The target is plectin from Eptatretus burgeri.

Target sequence: PSYLPGNRELGATAVELASRQEGSEESRRHLVEQSRDFKRSAPEELKKLAAPLLKSFQAEIDSLLWRSREAEAAFLNVSKRIAEAPDPTLHLERLEETLERLQDVEAANQQLSEALEREVTCQREHADRDRRLREAQLGLAAKLAETERHTRNLQAGG

Starting binder sequence: MDDDDDDMEEFLERAARLIVFLGGDGGISEIDMEAYVALAAIIYDDDDEEELIRRLRRRIRRLR

The predicted pose of the binder on its target:
């Protein structure tokens, strides 16, 4: 029942991983031979100097192998879940429905954002107008007080 | 000397755990064991690779 191109690609990847394991064994044999040759022929001082470096390199290789195997296991687990998944056509229909809902939500969000911006602008315009009116009222009150003081001074003088 | 013995045991234990982990379906690669032992023989100046292999194999067996 699987007809996704991804299933064929996943199967090819699994074959490639198995092929790499076989190549790794040949590389290991070569390494064993080289290691024994080094031990047999190298001066003792060189072997003592190399020991901590070789140990450090092996520890790093081990760490990389752990991570690589964990990644392979995760990949194979995902591949298995995809192969066991229900009809991909139904899954695609659900994705299309989800995309439509996301588009609707995005449109509603945009409308709400635009409405909020309009309301903030309106409130700023009202605040500005109120501030200008208050400043004008204070100015008139100051002029009125000045005029009253001037009149009083003229009446007393006069 | 005592620190070297403990260090070799840790090396073999790490190797055993990794070999078990990499074995997948429970297989053990003989060449992987030989590679670790050849390296240990250099690092710890030990000529008895057959004894190292027996110790490594024993540890692998216990981990299974």
């Amino acid at each position: 029942p699987s007809y996704l191109p991804g299933n064929r690609e996943l199967g090819a990847t699994a074959v490639e991983l198995a092929s790499r394991q076989e190549g790794s064994e040949e590389s290991r044999r070569h390494l064993v031979e080289q290691s024994r040759d080094f031990k047999r022929s190298a001066p003792e001082e060189l072997k003592k100097l190399a020991a901590p470096l070789l140990k450090s390199f092996q520890a790093e290789i081990d760490s990389l192998l752990w991570r690589s195997r964990e990644a392979e296991a995760a990949f194979l687990n995902v591949s298995k879940r995809i192969a066991e998944a229900p009809d991909p056509t139904l899954h695609l229909e659900r994705l299309e429905e989800t995309l439509e809902r996301l588009q609707d939500v995005e449109a509603a969000n945009q409308q709400l954002s635009e409405a909020l911006e309009r309301e903030v602008t309106c409130q700023r315009e009202h605040a500005d107008r109120d501030r200008r009116l208050r400043e004008a009222q204070l100015g008139l009150a100051a002029k009125l007080a000045e005029t009253e003081r001037h009149t009083r001074n003229l009446q007393a003088g006069g | 000397m005592d620190d070297d013995d403990d260090d070799m045991e840790e090396f073999l234990e790490r190797a055993a755990r990794l070999i078990v982990f990499l074995g997948g379906d429970g297989g053990i690669s003989e060449i992987d064991m030989e590679a670790y032992v050849a390296l240990a023989a250099i690092i710890y100046d030990d000529d008895d690779e057959e004894e190292l292999i027996r110790r490594l194999r024993r540890r692998i067996r216990r981990l299974r």

All structures here are computed, and every verdict on binding is a prediction drawn from a modeled interface, not a measurement.

Our template, the best design so far, is the starting minibinder. Its R14, in helix 1, makes no steady contact with plectin. So if I introduce R14W, does binding go down?

Prediction: Yes, it drops. The mutant cannot be placed reliably on the target, and the template stays. With no steady contact to lose, the cause is unclear.

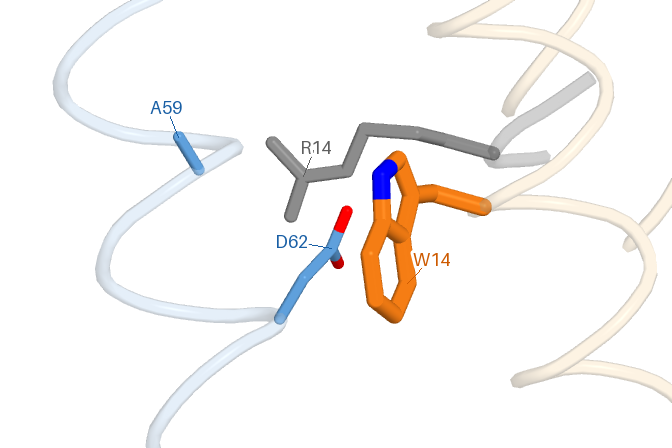
R14W near plectin's A59 and D62, with the old side chain gray, the new one orange and target residues blue. Throughout, dashed lines are the polar contacts of just the one model drawn; the text follows the consensus of the predictions, so the two can differ.

Also in helix 1, the binder's D7 forms a salt bridge with plectin's K55, and its L22 rests against plectin's R69. Could D7Y+L22D weaken the interaction?

Prediction: Yes, it likely does, and no dependable binding mode emerges. Tyrosine cannot supply the bridge's negative charge, and aspartate offers little nonpolar surface, so either substitution could be responsible.

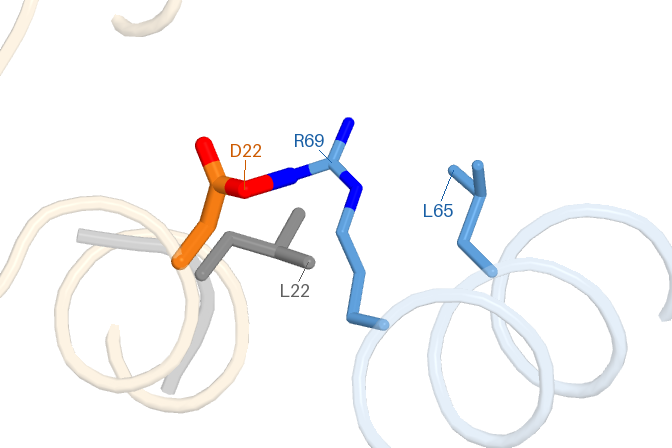
L22D beside plectin's L65 and R69.

The binder's loop residue D45 sits near a like charge, plectin's E44, while E49 in helix 3 pairs with plectin's R36. Does D45S+E49F do anything to binding at all?

Prediction: Yes, it weakens it greatly, leaving the docking uncertain. Any relief of repulsion from serine may be outweighed by losing the salt bridge to R36.

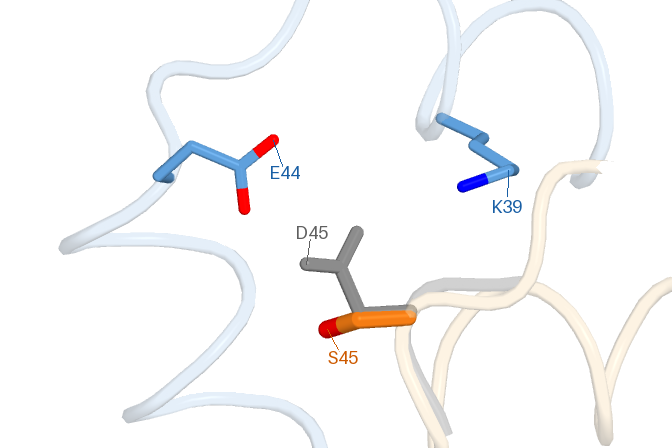
D45S with plectin's K39 and E44.

The binder's L18 nestles against plectin's D62, L65 and W66, whereas E34 in helix 2 only grazes the target's V32 and R36. If I introduce L18F+E34R, does binding go down?

Prediction: Yes, it drops, and the complex is poorly defined. Phenylalanine may crowd its site, or the new arginine may repel R36.

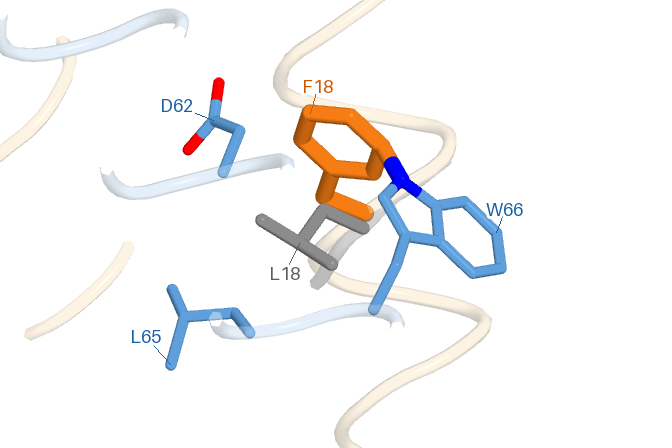
L18F among plectin's D62, L65 and W66.

Now take that same leucine alone, and make it smaller. Could L18V weaken the interaction?

Prediction: Unlikely; it should stay similar. Valine still meets plectin's D62 and W66 but no longer reaches L65, which suggests that contact is dispensable here. We keep the template's leucine.

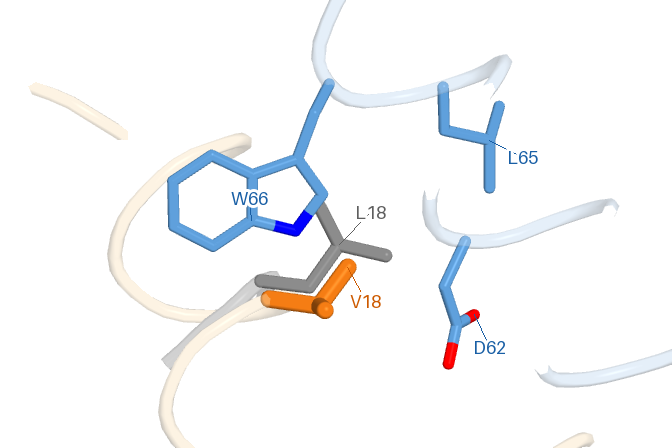
L18V with plectin's D62, L65 and W66.

In the binder's loop, D46 just brushes plectin's K39. Does D46Q do anything to binding?

Prediction: Not really, it's neutral. Position 46 gains a backbone hydrogen bond to K39, and the binder's A35 now meets plectin's R28, but these seem to add little. The substitution is not kept.

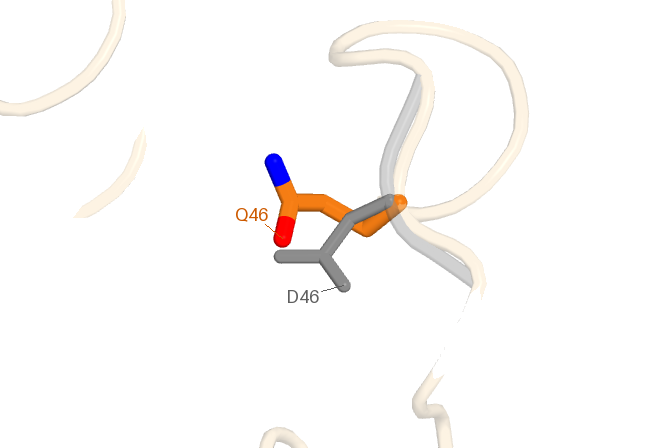
D46Q, with no target residue near enough to be drawn.

The binder's L22 leans on plectin's R69. In helix 2, I31 lies against the target's E25, R28 and R29, and Y36 contacts its Q58 and D62, hydrogen bonding to the latter. If I introduce L22I+I31Q+Y36L, does binding go down?

Prediction: Yes, it drops sharply, with no trustworthy placement. Glutamine makes a packing residue polar and leucine cannot form tyrosine's hydrogen bond. Both are plausible costs, though no substitution is isolated.

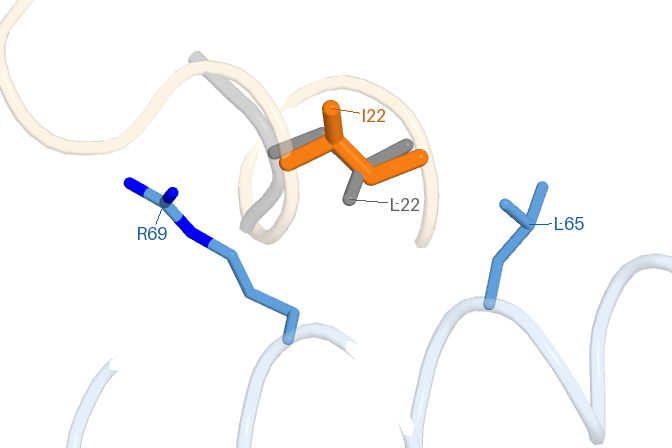
L22I near plectin's L65 and R69, with the mutant overlaid on the template's pose.

The binder's F21, in helix 1, sits against plectin's W66 and R69, while D32 and E49 form salt bridges with the target's R28 and R36, respectively. Could F21I+D32Q+E49W weaken the interaction?

Prediction: Yes, very likely and by a lot. The model finds no convincing complex, perhaps because both acids vanish along with the flat ring facing W66.

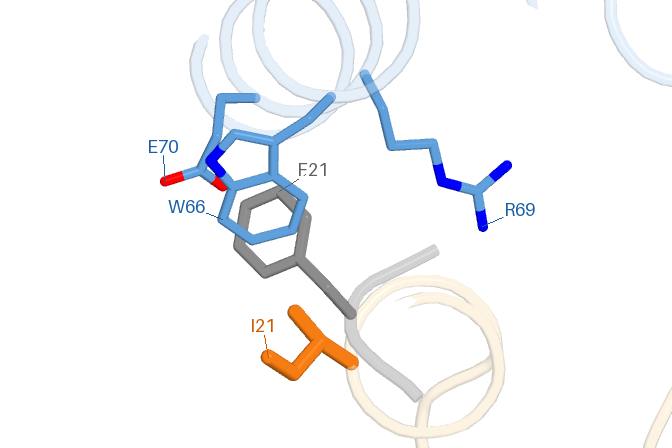
F21I beside plectin's W66, R69 and E70.

Suppose we again replace D32, the partner of plectin's R28, this time along with D46, which scarcely reaches plectin's K39. Does D32Q+D46Y do anything to binding?

Prediction: Yes, it weakens it, and the binder's position becomes uncertain. Since position 46 gave up its charge harmlessly before, suspicion falls on D32Q, although a bulky tyrosine could also hurt.

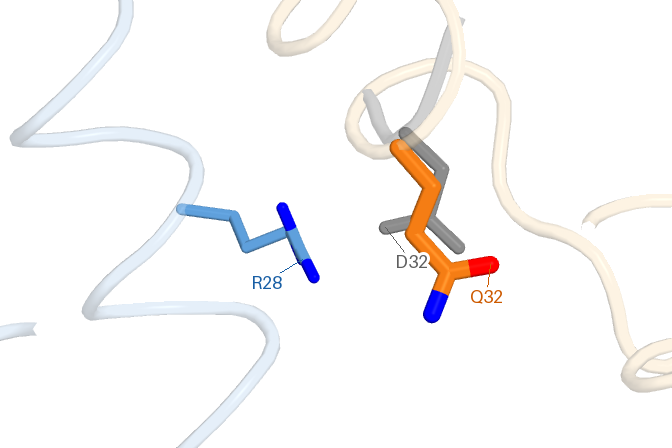
D32Q next to plectin's R28.

Two binder residues make only glancing contact: R17 in helix 1 with plectin's W66, and E34 with plectin's V32 and R36. If I introduce R17Q+E34Q, does binding go down?

Prediction: No, it holds steady. Both glutamines remain peripheral, which probably explains the tolerance. The binder's A35 gains contact with plectin's R28, while its F11 and I43 slip off the target's Q58 and L54, respectively. The template is unchanged.

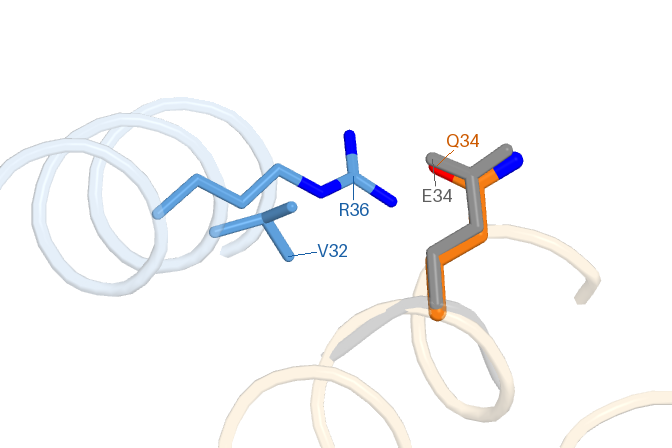
E34Q with plectin's V32 and R36.

The binder's L39, in helix 2, presses against plectin's L54 and Q58. Could L39N weaken the interaction?

Prediction: Unlikely; it should strengthen it. Asparagine hydrogen bonds to Q58, and the binder's I42 picks up the contact with L54. An amide apparently suits the polar glutamine better, while a neighbor covers the hydrophobic leucine. This mutant becomes the template.

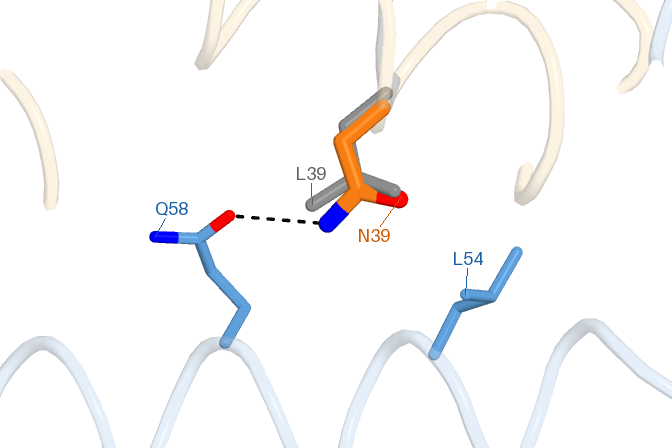
L39N facing plectin's L54 and Q58.

In this template, the binder's loop residue S29 skims plectin's E25, D32 both lies against and pairs with plectin's R28, and Y36 engages plectin's Q58 and D62. Does S29K+D32W+Y36I do anything to binding?

Prediction: Yes, it weakens it severely, and no reliable arrangement appears. Giving up the salt bridge to R28 and the hydrogen bond to D62 may cost more than any new packing repays.

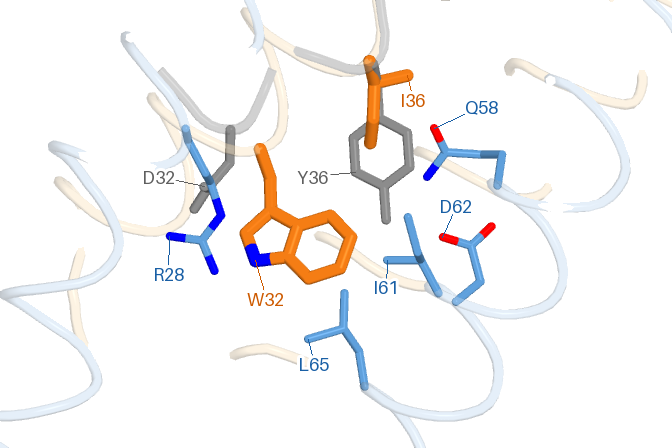
D32W+Y36I near plectin's R28, Q58, I61, D62 and L65, overlaid on the template's pose.

The binder's F21 now touches plectin's W66, R69 and E70, A35 hardly reaches plectin's V32, and Y36 still hydrogen bonds to plectin's D62. If I introduce F21H+A35L+Y36H, does binding go down?

Prediction: No, it goes up. H21 keeps contact with W66 and R69 and hydrogen bonds to the backbone of W66. L35 reaches the target's R28, L31 and V32, and H36 rests on and hydrogen bonds to both Q58 and D62. The binder's E34 also gains a salt bridge with plectin's R36, while its I31 shifts from the target's R28 to V32.

Histidine can combine ring packing with polar bonding, and leucine seems to fill space that alanine left empty. We cannot divide the credit, and all three substitutions enter the template.

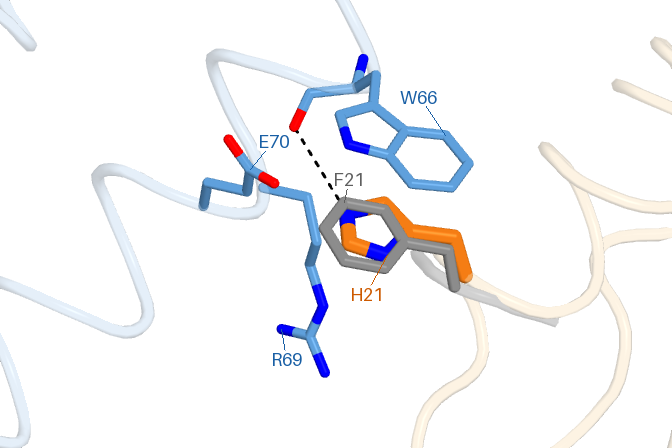
F21H with plectin's W66, R69 and E70.

The binder's L22 currently contacts plectin's L65 and R69, and E34 touches plectin's V32 while holding that new bridge to R36. Could L22V+E34Q weaken the interaction?

Prediction: Unlikely; it should strengthen it. V22 retains both contacts and adds a backbone hydrogen bond to R69. Q34 stays on V32 without the bridge, and the binder's I31 moves back to plectin's R28. E34Q was part of a neutral mutant earlier, so a closer fit of the shorter valine may be the cause, but that was a different template. Both substitutions are carried forward.

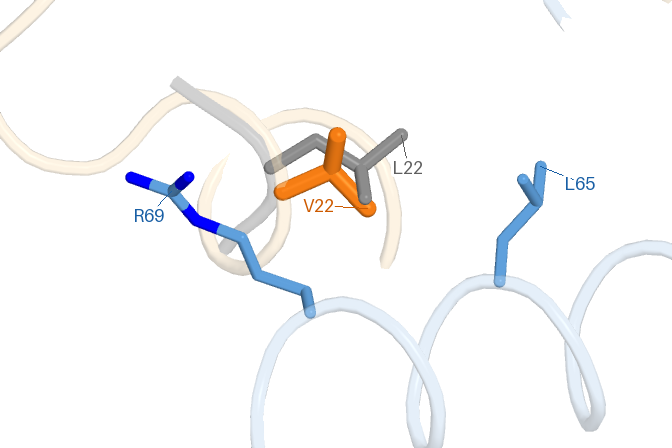
L22V against plectin's L65 and R69.

The binder's D7 still pairs with plectin's K55, and Q34 rests on plectin's V32. Does D7N+Q34M do anything to binding?

Prediction: Yes, it weakens it dramatically, leaving no credible docking. Asparagine nearly matches aspartate in shape, which points to the missing charge, though methionine may share the blame.

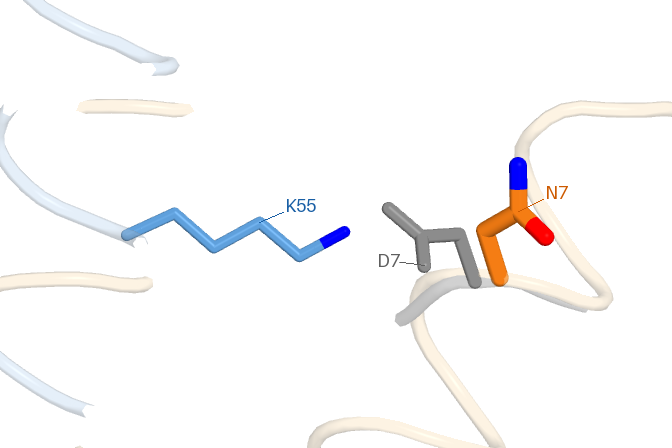
D7N near plectin's K55, overlaid on the template's pose.

Consider D7 together with E49, the binder's partners for plectin's K55 and R36. If I introduce D7Y+E49W, does binding go down?

Prediction: Yes, it drops steeply, and the complex is again unresolved. Aromatic rings seem unable to stand in for these salt bridges. Every mutant replacing either acid has scored below its template, though always with other substitutions present.

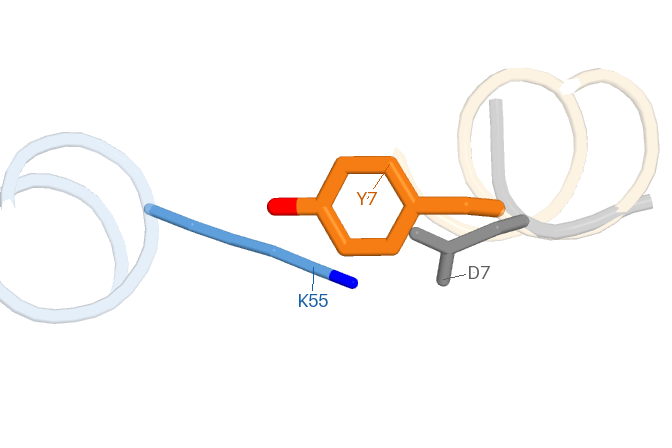
D7Y near plectin's K55, overlaid on the template's pose.

The binder's I42, in helix 2, is wedged among plectin's S35, F38, K39 and L54. In the following loop, D45 lies near plectin's E44 and D46 grazes K39. Could I42A+D45R+D46E weaken the interaction?

Prediction: Yes, it likely weakens it a great deal. R45 forms a salt bridge with E44 and touches the target's K48, and the binder's E46 and A38 make backbone hydrogen bonds to K39 and S35, respectively. But A42 reaches only K39. The lost hydrophobic packing on F38 and L54 probably outweighs the polar gains.

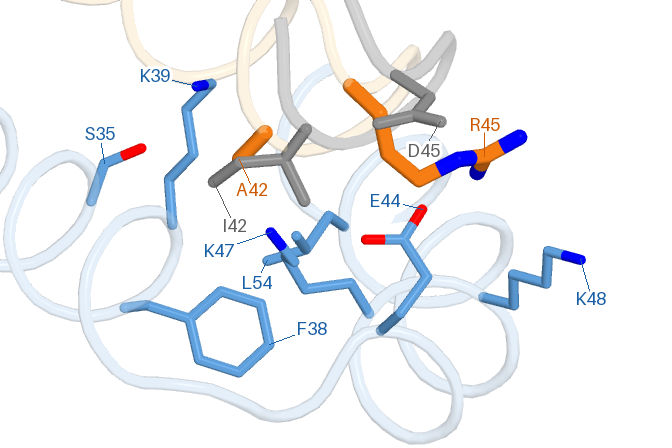
I42A+D45R with plectin's S35, F38, K39, E44, K47, K48 and L54.

The binder's F11, in helix 1, lies across plectin's K55 and Q58. Does F11V do anything to binding?

Prediction: Yes, it weakens it greatly. Valine makes no steady contact, and the binder's H36 stops packing against plectin's D62. The large ring may both span the gap to the target and help seat the neighboring helix.

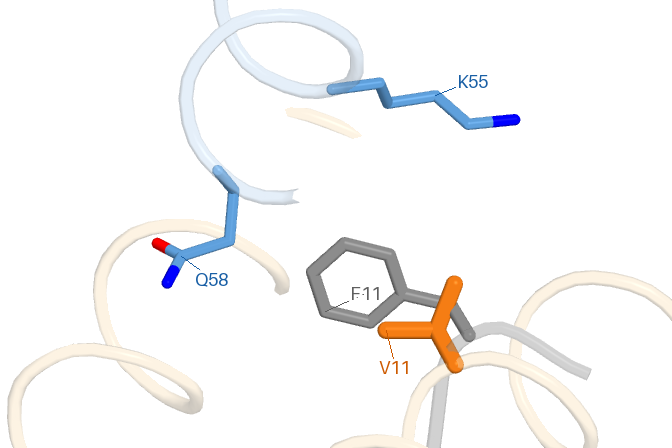
F11V with plectin's K55 and Q58.

The best design is therefore the template carrying F21H+L22V+E34Q+A35L+Y36H+L39N. It is predicted to bind far better than the start, with a confidently modeled interface.

Final binder sequence: MDDDDDDMEEFLERAARLIVHVGGDGGISEIDMQLHVANAAIIYDDDDEEELIRRLRRRIRRLR

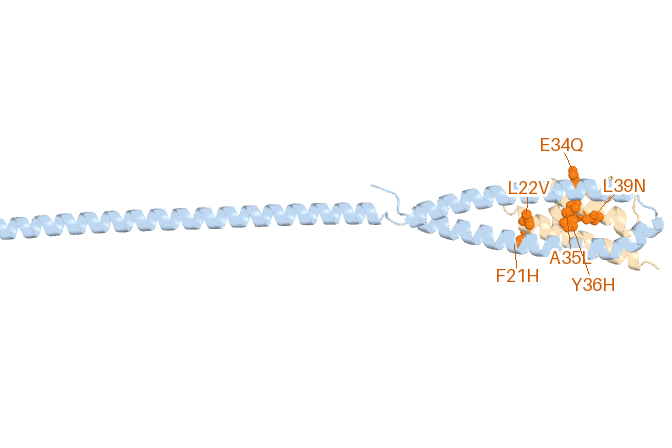
The final complex, with plectin pale blue, the binder pale orange and side chains that differ from the start as orange spheres.

So what does this target want? The predictions favor acids at binder positions 7, 32 and 49, opposite plectin's K55, R28 and R36. They favor nonpolar bulk in F11 over the target's K55 and Q58, in L35 against its L31 and V32, and in I42 against its F38 and L54. Leucine or valine serves at binder position 18, and valine suits 22.

Around plectin's Q58, D62 and W66, the models prefer hydrogen bonding side chains: asparagine at binder position 39 and histidines at 36 and 21. They argue against removing those three acids, shrinking F11 or I42, putting tryptophan at 14, or making position 36 purely aliphatic. Of these preferences, only those at 11, 14, 18 and 39 were tested singly, so the rest are less certain.